Engineer: The target is a nucleotidyltransferase domain-containing protein from Cyanophyceae.

Target sequence: MTSSLPLVDLSSRLPQVRLLVLFGSRAKGTATEGSDWDLGVGLSDPDLDGWSLLALAVPLAEVLGIQSEQIDLVNLDRCSPLLGFAMATEGMPLYEEIPGLFHCFQVKAAKVYADTAKLRQAQEQYIARMLKQLKQ

Starting minibinder sequence: MSMKRVMRIAEKLREAESKEEVYRIAREGFVETAKEVRKEGDPEKERVIELAALVFEEIGEEGKDPEVSLEEFKRLFVDFFVMLKDLLR

Backbone model:
Amino acid sequence: MTSSLPLVDLSSRLPQVRLLVLFGSRAKGTATEGSDWDLGVGLSDPDLDGWSLLALAVPLAEVLGIQSEQIDLVNLDRCSPLLGFAMATEGMPLYEEIPGLFHCFQVKAAKVYADTAKLRQAQEQYIARMLKQLKQ
Amino acid sequence: MSMKRVMRIAEKLREAESKEEVYRIAREGFVETAKEVRKEGDPEKERVIELAALVFEEIGEEGKDPEVSLEEFKRLFVDFFVMLKDLLR
Repeated sequence: MTSSLPLVDLSSRLPQVRLLVLFGSRAKGTATEGSDWDLGVGLSDPDLDGWSLLALAVPLAEVLGIQSEQIDLVNLDRCSPLLGFAMATEGMPLYEEIPGLFHCFQVKAAKVYADTAKLRQAQEQYIARMLKQLKQ
Repeated sequence: MSMKRVMRIAEKLREAESKEEVYRIAREGFVETAKEVRKEGDPEKERVIELAALVFEEIGEEGKDPEVSLEEFKRLFVDFFVMLKDLLR
């Protein structure tokens, strides 16, 4: 029982969110009351900008019944391969728009992690892609 | 680096009224982050800071282009800090 959060229906309040994953200390059962709520979000627009990502914290906190200042959001489509693997192995899905979205994420993250050369290459490509995206 | 810190930097950036002020706020935020990473002594995070410094300088150069609006300049740095917090987890 790592989640004390209510069942969430994000479809009406946050339709831009397709997958919500709890990870970190609260998913592992090592959290204290002051711990952050570490949340990974899978988005309909994977290229959502930083302002828009940060702005999700308030409505998400309202739906989940938690304090927005305790939320730490990670875009699942733009995270590093190492962070993605951590979320895949430690995380708990709180919401899936379509059944199986978390499983698909887990498979992708595991494949990238298992190849150390690909992991290093993917991290370099991730940084390069983020540089290019910031220019657009 | 936490999302709380990114949010505080972002709020200062929102209130900024010039590109010079935006750059100063962003630079202060990045320098403080780099100092924290150096105190930890984690070589992987120090490598992240080195690469992030290249991105930071590039954003700063783009701000000199008059076609980059004040709001676009703010957005570039917010995106930068969101990326940085994830890389430093």

All the structures and binding effects we discuss are computed predictions, not measurements.

How do the binder mutations R75G and R89L together affect affinity?

Analyst: Predicted affinity drops sharply. In the starting binder, R75 lies against target D49 and W51, while R89 touches target F23 and L83 and forms salt bridges with D38 and D72. Glycine has no side chain to pack, and leucine cannot pair with acids. Either loss could matter, but the variant has no reliable pose to inspect.

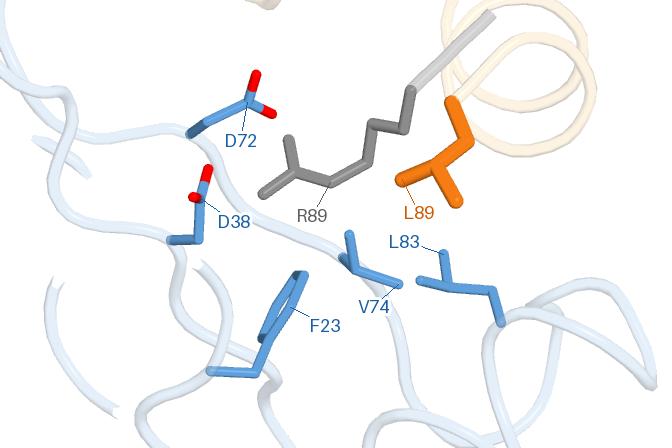
Binder R89L near target F23, D38, D72 and L83, with the old side chain gray, the new one orange and target residues blue. Here and below, any dashes link polar atoms that lie close in one sampled model; the description keeps to bonds found in a majority of the models.

Engineer: Would you expect R75F with D86Y to loosen the binder's hold?

Analyst: Yes, the predicted hold loosens greatly. Aromatic rings replace binder R75, beside target D49 and W51, and binder D86, against target V74. Lost charge or added bulk may be responsible, though the new contacts cannot be placed with confidence.

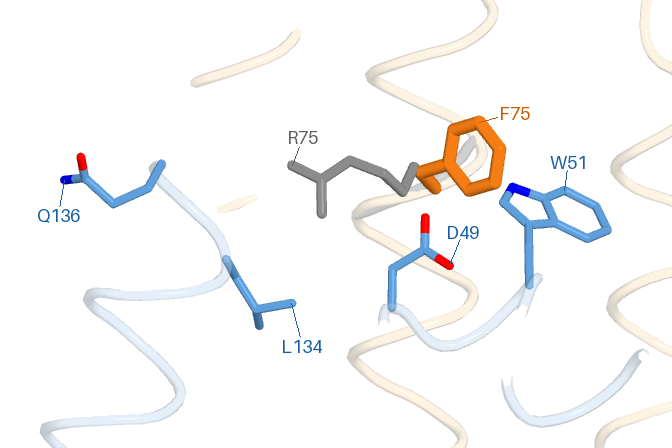
Binder R75F, laid onto the earlier pose, near target D49 and W51.

Engineer: Does M7Y with L76K retain, exceed or fall short of the binding of the running best?

Analyst: It retains about the same predicted binding. Binder Y7 keeps methionine's contact with target L54, adds A57 and E69, and hydrogen-bonds to the I71 backbone. Binder L76 only grazes target L134, and K76 has no steady partner. The pose shifts and binder M3 and A10 lose packing, possibly offsetting the gains. The starting design remains the running best.

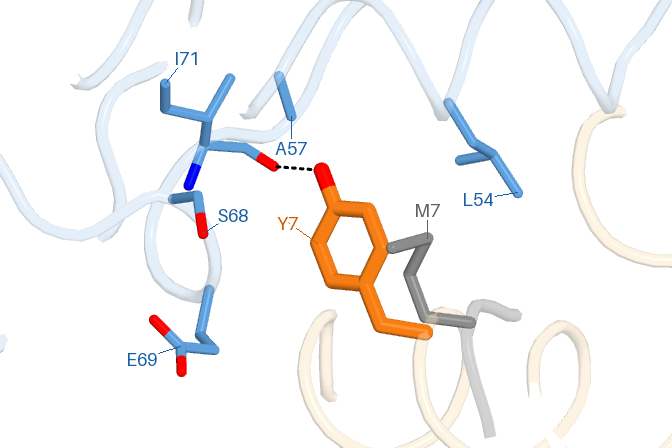
Binder M7Y with target L54, A57, E69 and I71.

Engineer: Evaluate the effect of K85V on affinity.

Analyst: Computed affinity decreases greatly. Binder K85 forms a salt bridge with target D72 and a hydrogen bond to the L73 backbone. Valine's short, nonpolar side chain can do neither, which probably explains the loss, although no dependable pose emerges.

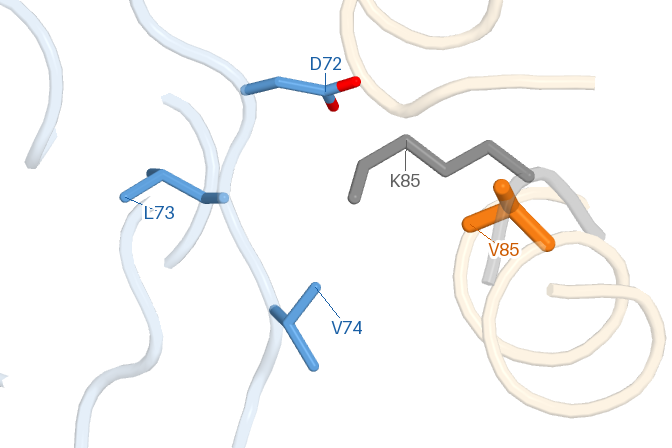
Binder K85V with target D72, L73 and V74.

Engineer: Would M7R with R47W loosen the hold?

Analyst: No, it is predicted to tighten it, and this becomes the running best. Binder position 7 trades packing against target L54 for a hydrogen bond to the I71 backbone. Binder position 47 trades a salt bridge with target E124 for packing against Y126. The pose also shifts, bringing binder P43 against target I127 and L131 while binder V55, E58 and V82 lose packing. Neither mutation can take the credit alone.

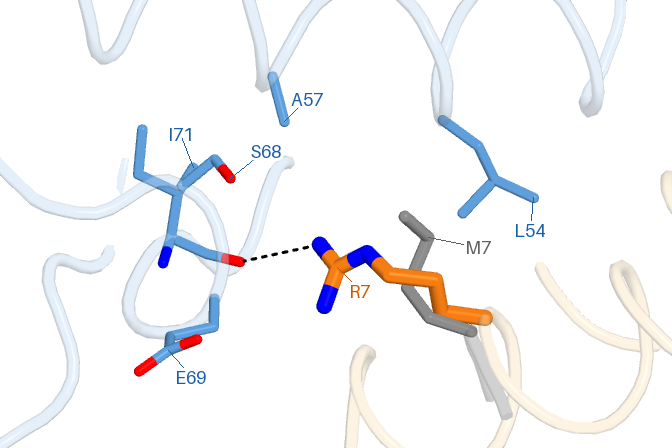
Binder M7R with target L54, S68 and I71.

Engineer: Determine whether L54E in the binder retains, exceeds or falls short of that binding.

Analyst: It exceeds it in the prediction, and the mutation is carried forward. Neither leucine nor glutamate at binder position 54 touches the target steadily. Elsewhere, binder P43 loses its new packing, and binder E44 is no longer close to the like-charged target E124. The contacts offer no clear explanation for the gain.

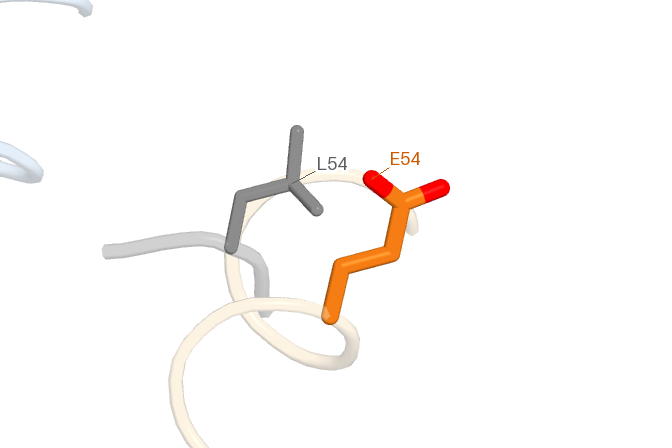
Binder L54E, with the old binder laid onto the new pose and no target residue close enough to draw.

Engineer: What do R7Y and R14L together do to affinity?

Analyst: Predicted affinity falls steeply. In the running best, binder R7 hydrogen-bonds to the target backbone at S68 and I71. Tyrosine keeps the I71 bond, loses S68 and rests against target L54. Binder L14 still meets target W51, but leucine may be a poor substitute for arginine, whose flat, charged end suits aromatic rings. Binder M3, R75 and D86 also lose contacts, so the cause is not isolated.

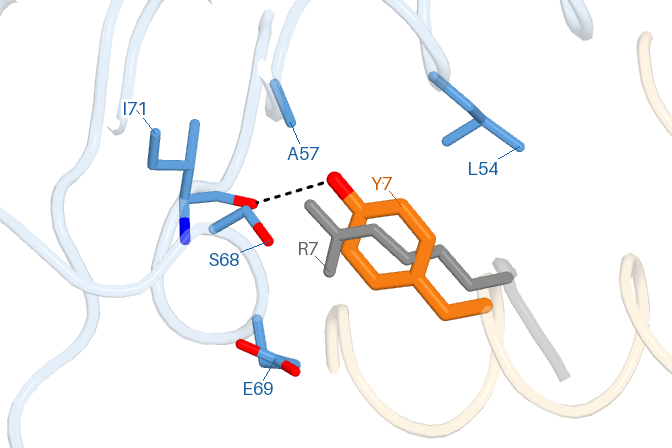
Binder R7Y with target L54, S68 and I71.

Engineer: Would you expect A10Y to loosen the hold?

Analyst: Yes, the modelled hold loosens. Binder A10 sits against target W51, and tyrosine reaches both W51 and L54. Salt bridges even appear from binder R75 to target D49 and from binder D79 to target R78. The added contacts do not explain the decline, but a small side chain may simply fit better beside W51.

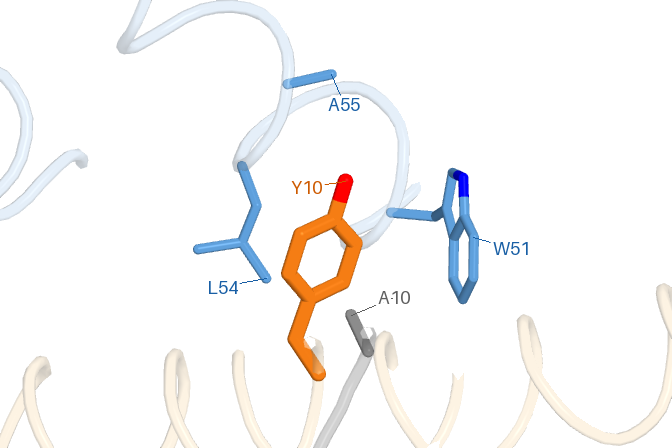
Binder A10Y with target W51, L54 and A55.

Engineer: How does W47R with D65S compare with the running best?

Analyst: It exceeds it in predicted binding and takes its place. Binder W47 by now only brushes target I127, and restoring arginine recovers the salt bridge with target E124, although binder E44 also comes close to that acid again. Binder position 65, in a loop, has no steady target contact either way. The salt bridge is a plausible cause, but this variant does not separate the mutations.

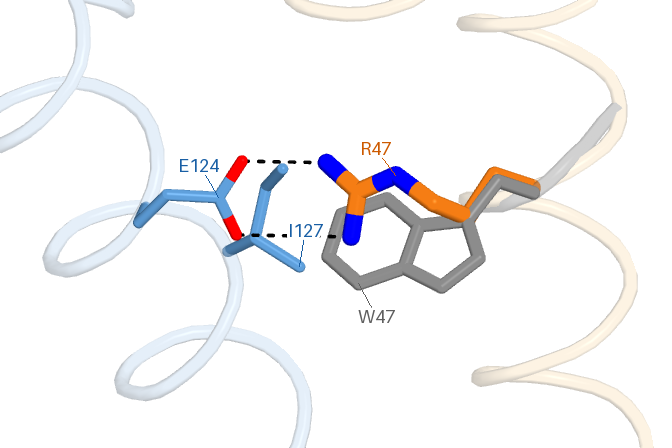
Binder W47R with target E124 and I127.

Engineer: Evaluate the effect of E44I on affinity.

Analyst: There is no discernible effect on predicted affinity, so it is not kept. Isoleucine removes the binder's negative charge near target E124 and finds no steady contact of its own. That suggests the apparent repulsion costs little.

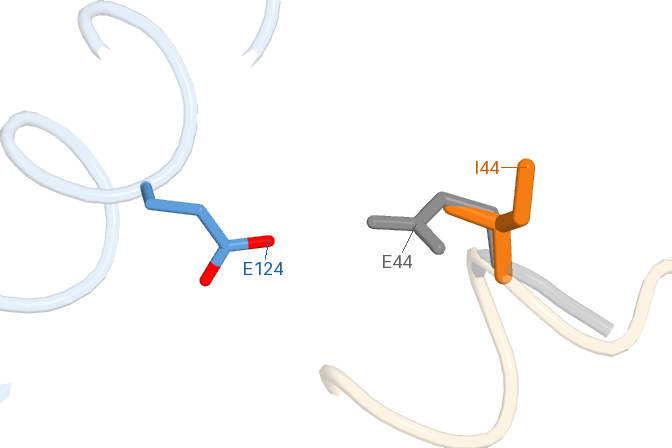
Binder E44I with target E124.

Engineer: Would R14L with L84R loosen the hold?

Analyst: Yes, the prediction is a far looser hold, with no trustworthy pose. Binder R14 rests against target W51, and binder L84 against target M130. A charge beside that nonpolar methionine may be costly. R14L has now appeared in two strongly disfavored variants, which casts suspicion on it without isolating it.

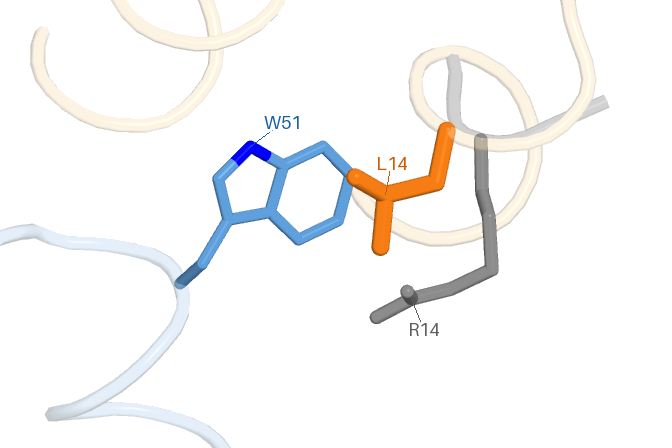
Binder R14L, laid onto the earlier pose, with target W51.

Engineer: Does M3R with D86L retain, exceed or fall short of the running best's binding?

Analyst: It is predicted to fall far short. Binder M3 nestles against target L54, D72 and L73. Arginine keeps touching D72 but turns to other polar partners, pairing with target D36, touching Q70 and bonding to the E69 backbone. Binder D86 contacts target V74, C79 and L83, whereas leucine keeps only V74. The pose shifts, and the new polar contacts apparently fail to repay the lost packing.

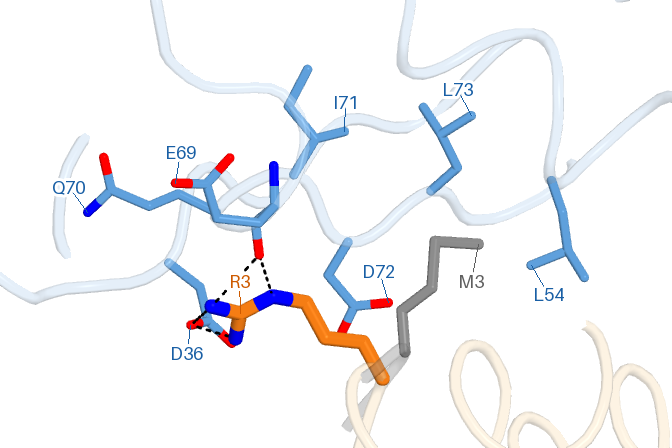
Binder M3R with target D36, L54, E69, Q70, D72 and L73.

Engineer: How do A10W and R14M together affect affinity?

Analyst: Computed affinity decreases greatly. Both binder positions still touch target W51, and W10 also reaches target L54 and A55. Elsewhere, binder R47 loses its salt bridge with target E124, while binder E44 gains one with target R120. The result fits a preference for a small residue at binder position 10, arginine at 14, or both.

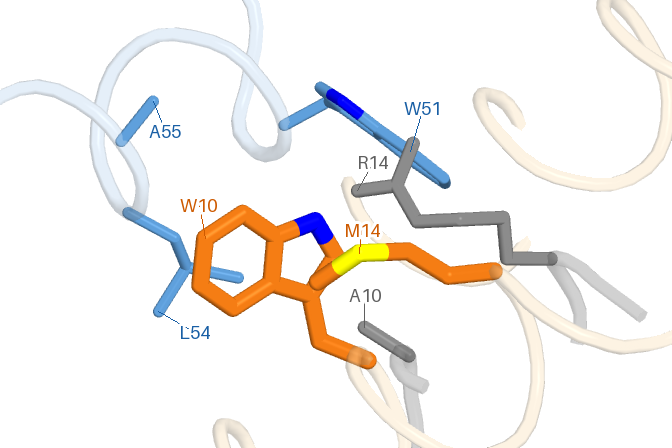
Binder A10W and R14M with target W51, L54 and A55.

Engineer: Would you expect E15K to loosen the hold?

Analyst: No, the predicted hold is essentially unchanged, and the running best stays. Binder position 15 has no steady target partner with either charge. The backbone hydrogen bond between binder L76 and target Q133 disappears, apparently at little cost.

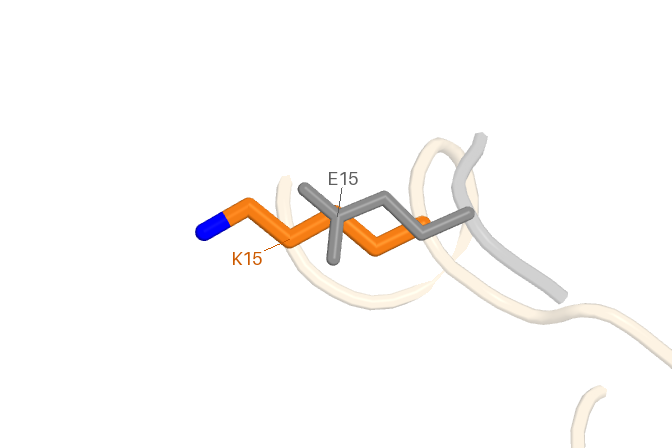
Binder E15K, with no target residue close enough to draw.

Engineer: Determine whether E67Q retains, exceeds or falls short of the running best's binding.

Analyst: It retains the predicted binding and is not adopted. This binder loop residue only skims target Q136 as either glutamate or glutamine, so its charge seems unimportant.

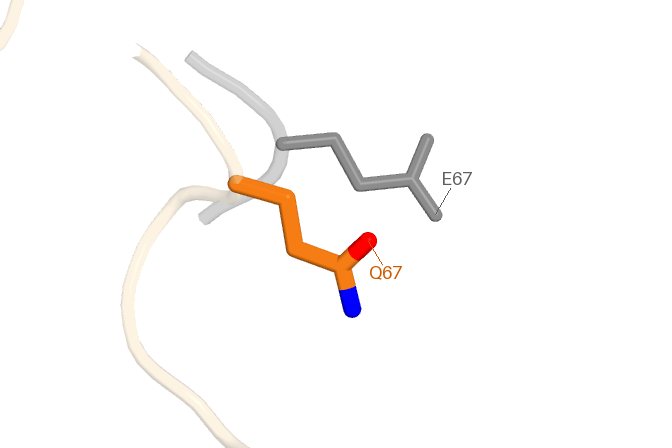
Binder E67Q, with no target residue near enough to show.

Engineer: Evaluate the effect of K85I on affinity.

Analyst: Predicted affinity drops sharply. Isoleucine loses lysine's salt bridge with target D72 and its hydrogen bond to the L73 backbone, and makes no lasting contact. Binder R89 picks up a bond to that backbone, evidently without compensating, and binder V48 and L51 lose packing. As with valine, a nonpolar side chain seems unsuited to this polar site.

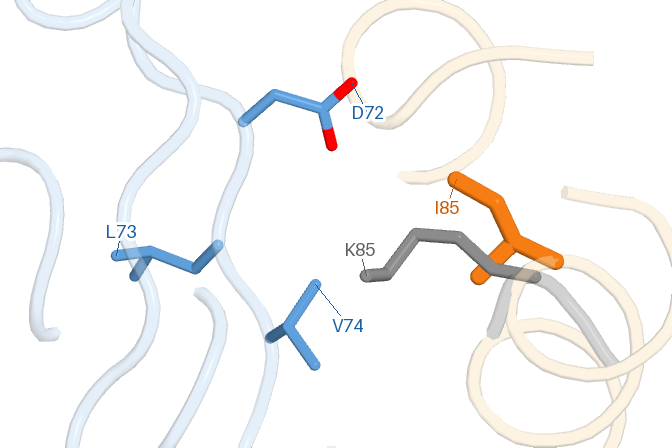
Binder K85I with target D72, L73 and V74.

Engineer: Would K4E with K85S loosen the hold?

Analyst: Yes, the modelled hold loosens greatly. Serine is polar, but short and uncharged, and it too loses the links to target D72 and L73. Binder K4 lies against target E69, whereas E4 hardly reaches E69 and D72, which may repel it. The other variants at binder position 85 suggest that losing lysine could be enough, leaving the share of K4E unknown.

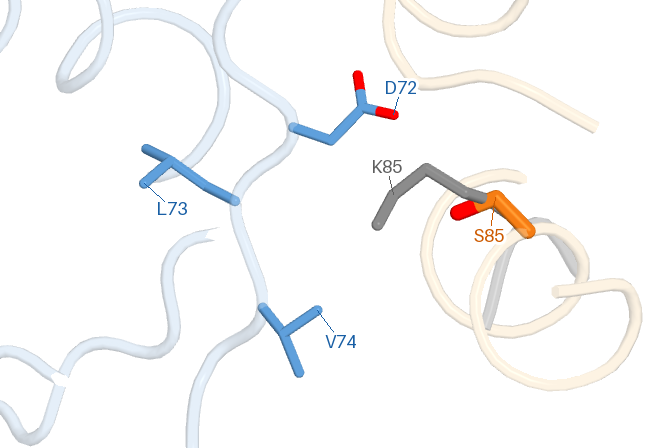
Binder K85S with target D72, L73 and V74.

Engineer: Does M3Y with R7T retain, exceed or fall short of the running best's binding?

Analyst: It retains about the same predicted binding, so the running best stays. Binder Y3 preserves methionine's packing against target L54, D72 and L73, adds A57 and I71, and hydrogen-bonds to the L53 and L54 backbones. Binder R7 has only glancing contacts by this stage, and T7 just grazes target L54. An aromatic residue seems acceptable at binder position 3, at least alongside T7.

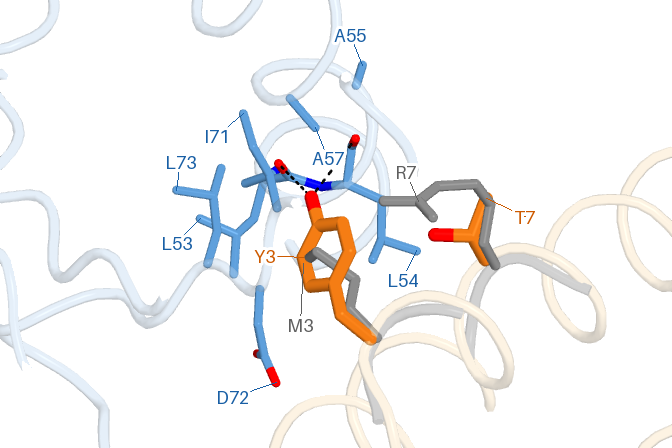
Binder M3Y and R7T with target L53, L54, A57, I71, D72 and L73.

Engineer: Which design is best overall?

Analyst: The one carrying M7R, L54E and D65S, with position 47 back to its original arginine. It is predicted to bind far better than the start, with a confidently modelled interface. None of the three changed residues touches the target steadily, so direct contacts do not readily explain the gain.

Final sequence: MSMKRVRRIAEKLREAESKEEVYRIAREGFVETAKEVRKEGDPEKERVIELAAEVFEEIGEEGKSPEVSLEEFKRLFVDFFVMLKDLLR

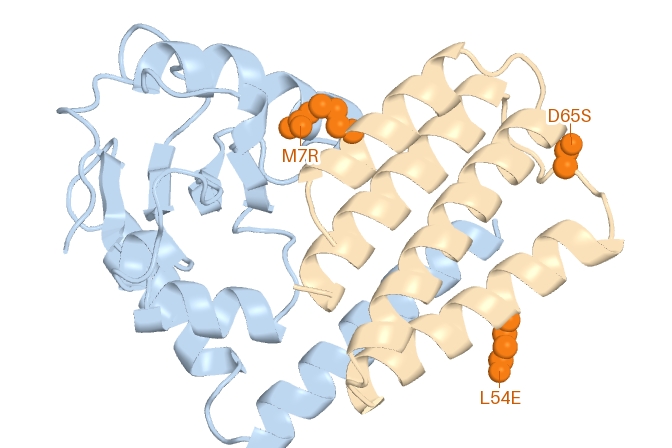
The whole final complex, with the target pale blue, the binder pale orange and side chains that differ from the start as orange spheres.

Engineer: What does this target want from a binder?

Analyst: The predictions most clearly favor lysine at binder position 85, reaching target D72 and the L73 backbone. With less certainty, since the mutations come in pairs, they favor binder R89 at target D38 and D72, binder R47 at target E124, and binder D86 against target V74, C79 and L83.

Around target W51, they favor a small residue at binder position 10 and probably arginines at 14 and 75. Binder position 3 suits methionine, or tyrosine alongside T7, against target L54 and L73. The target helix from Y126 to L134 is covered by nonpolar binder residues including V48, L51, V55, F80, M83, L84 and L87, though that evidence is mostly structural.

The predictions argue against shortening and neutralizing binder K85, putting a bulky ring at 10 and, more tentatively, adding charge at 3 or 84. They favor preserving these matches over simply adding contacts.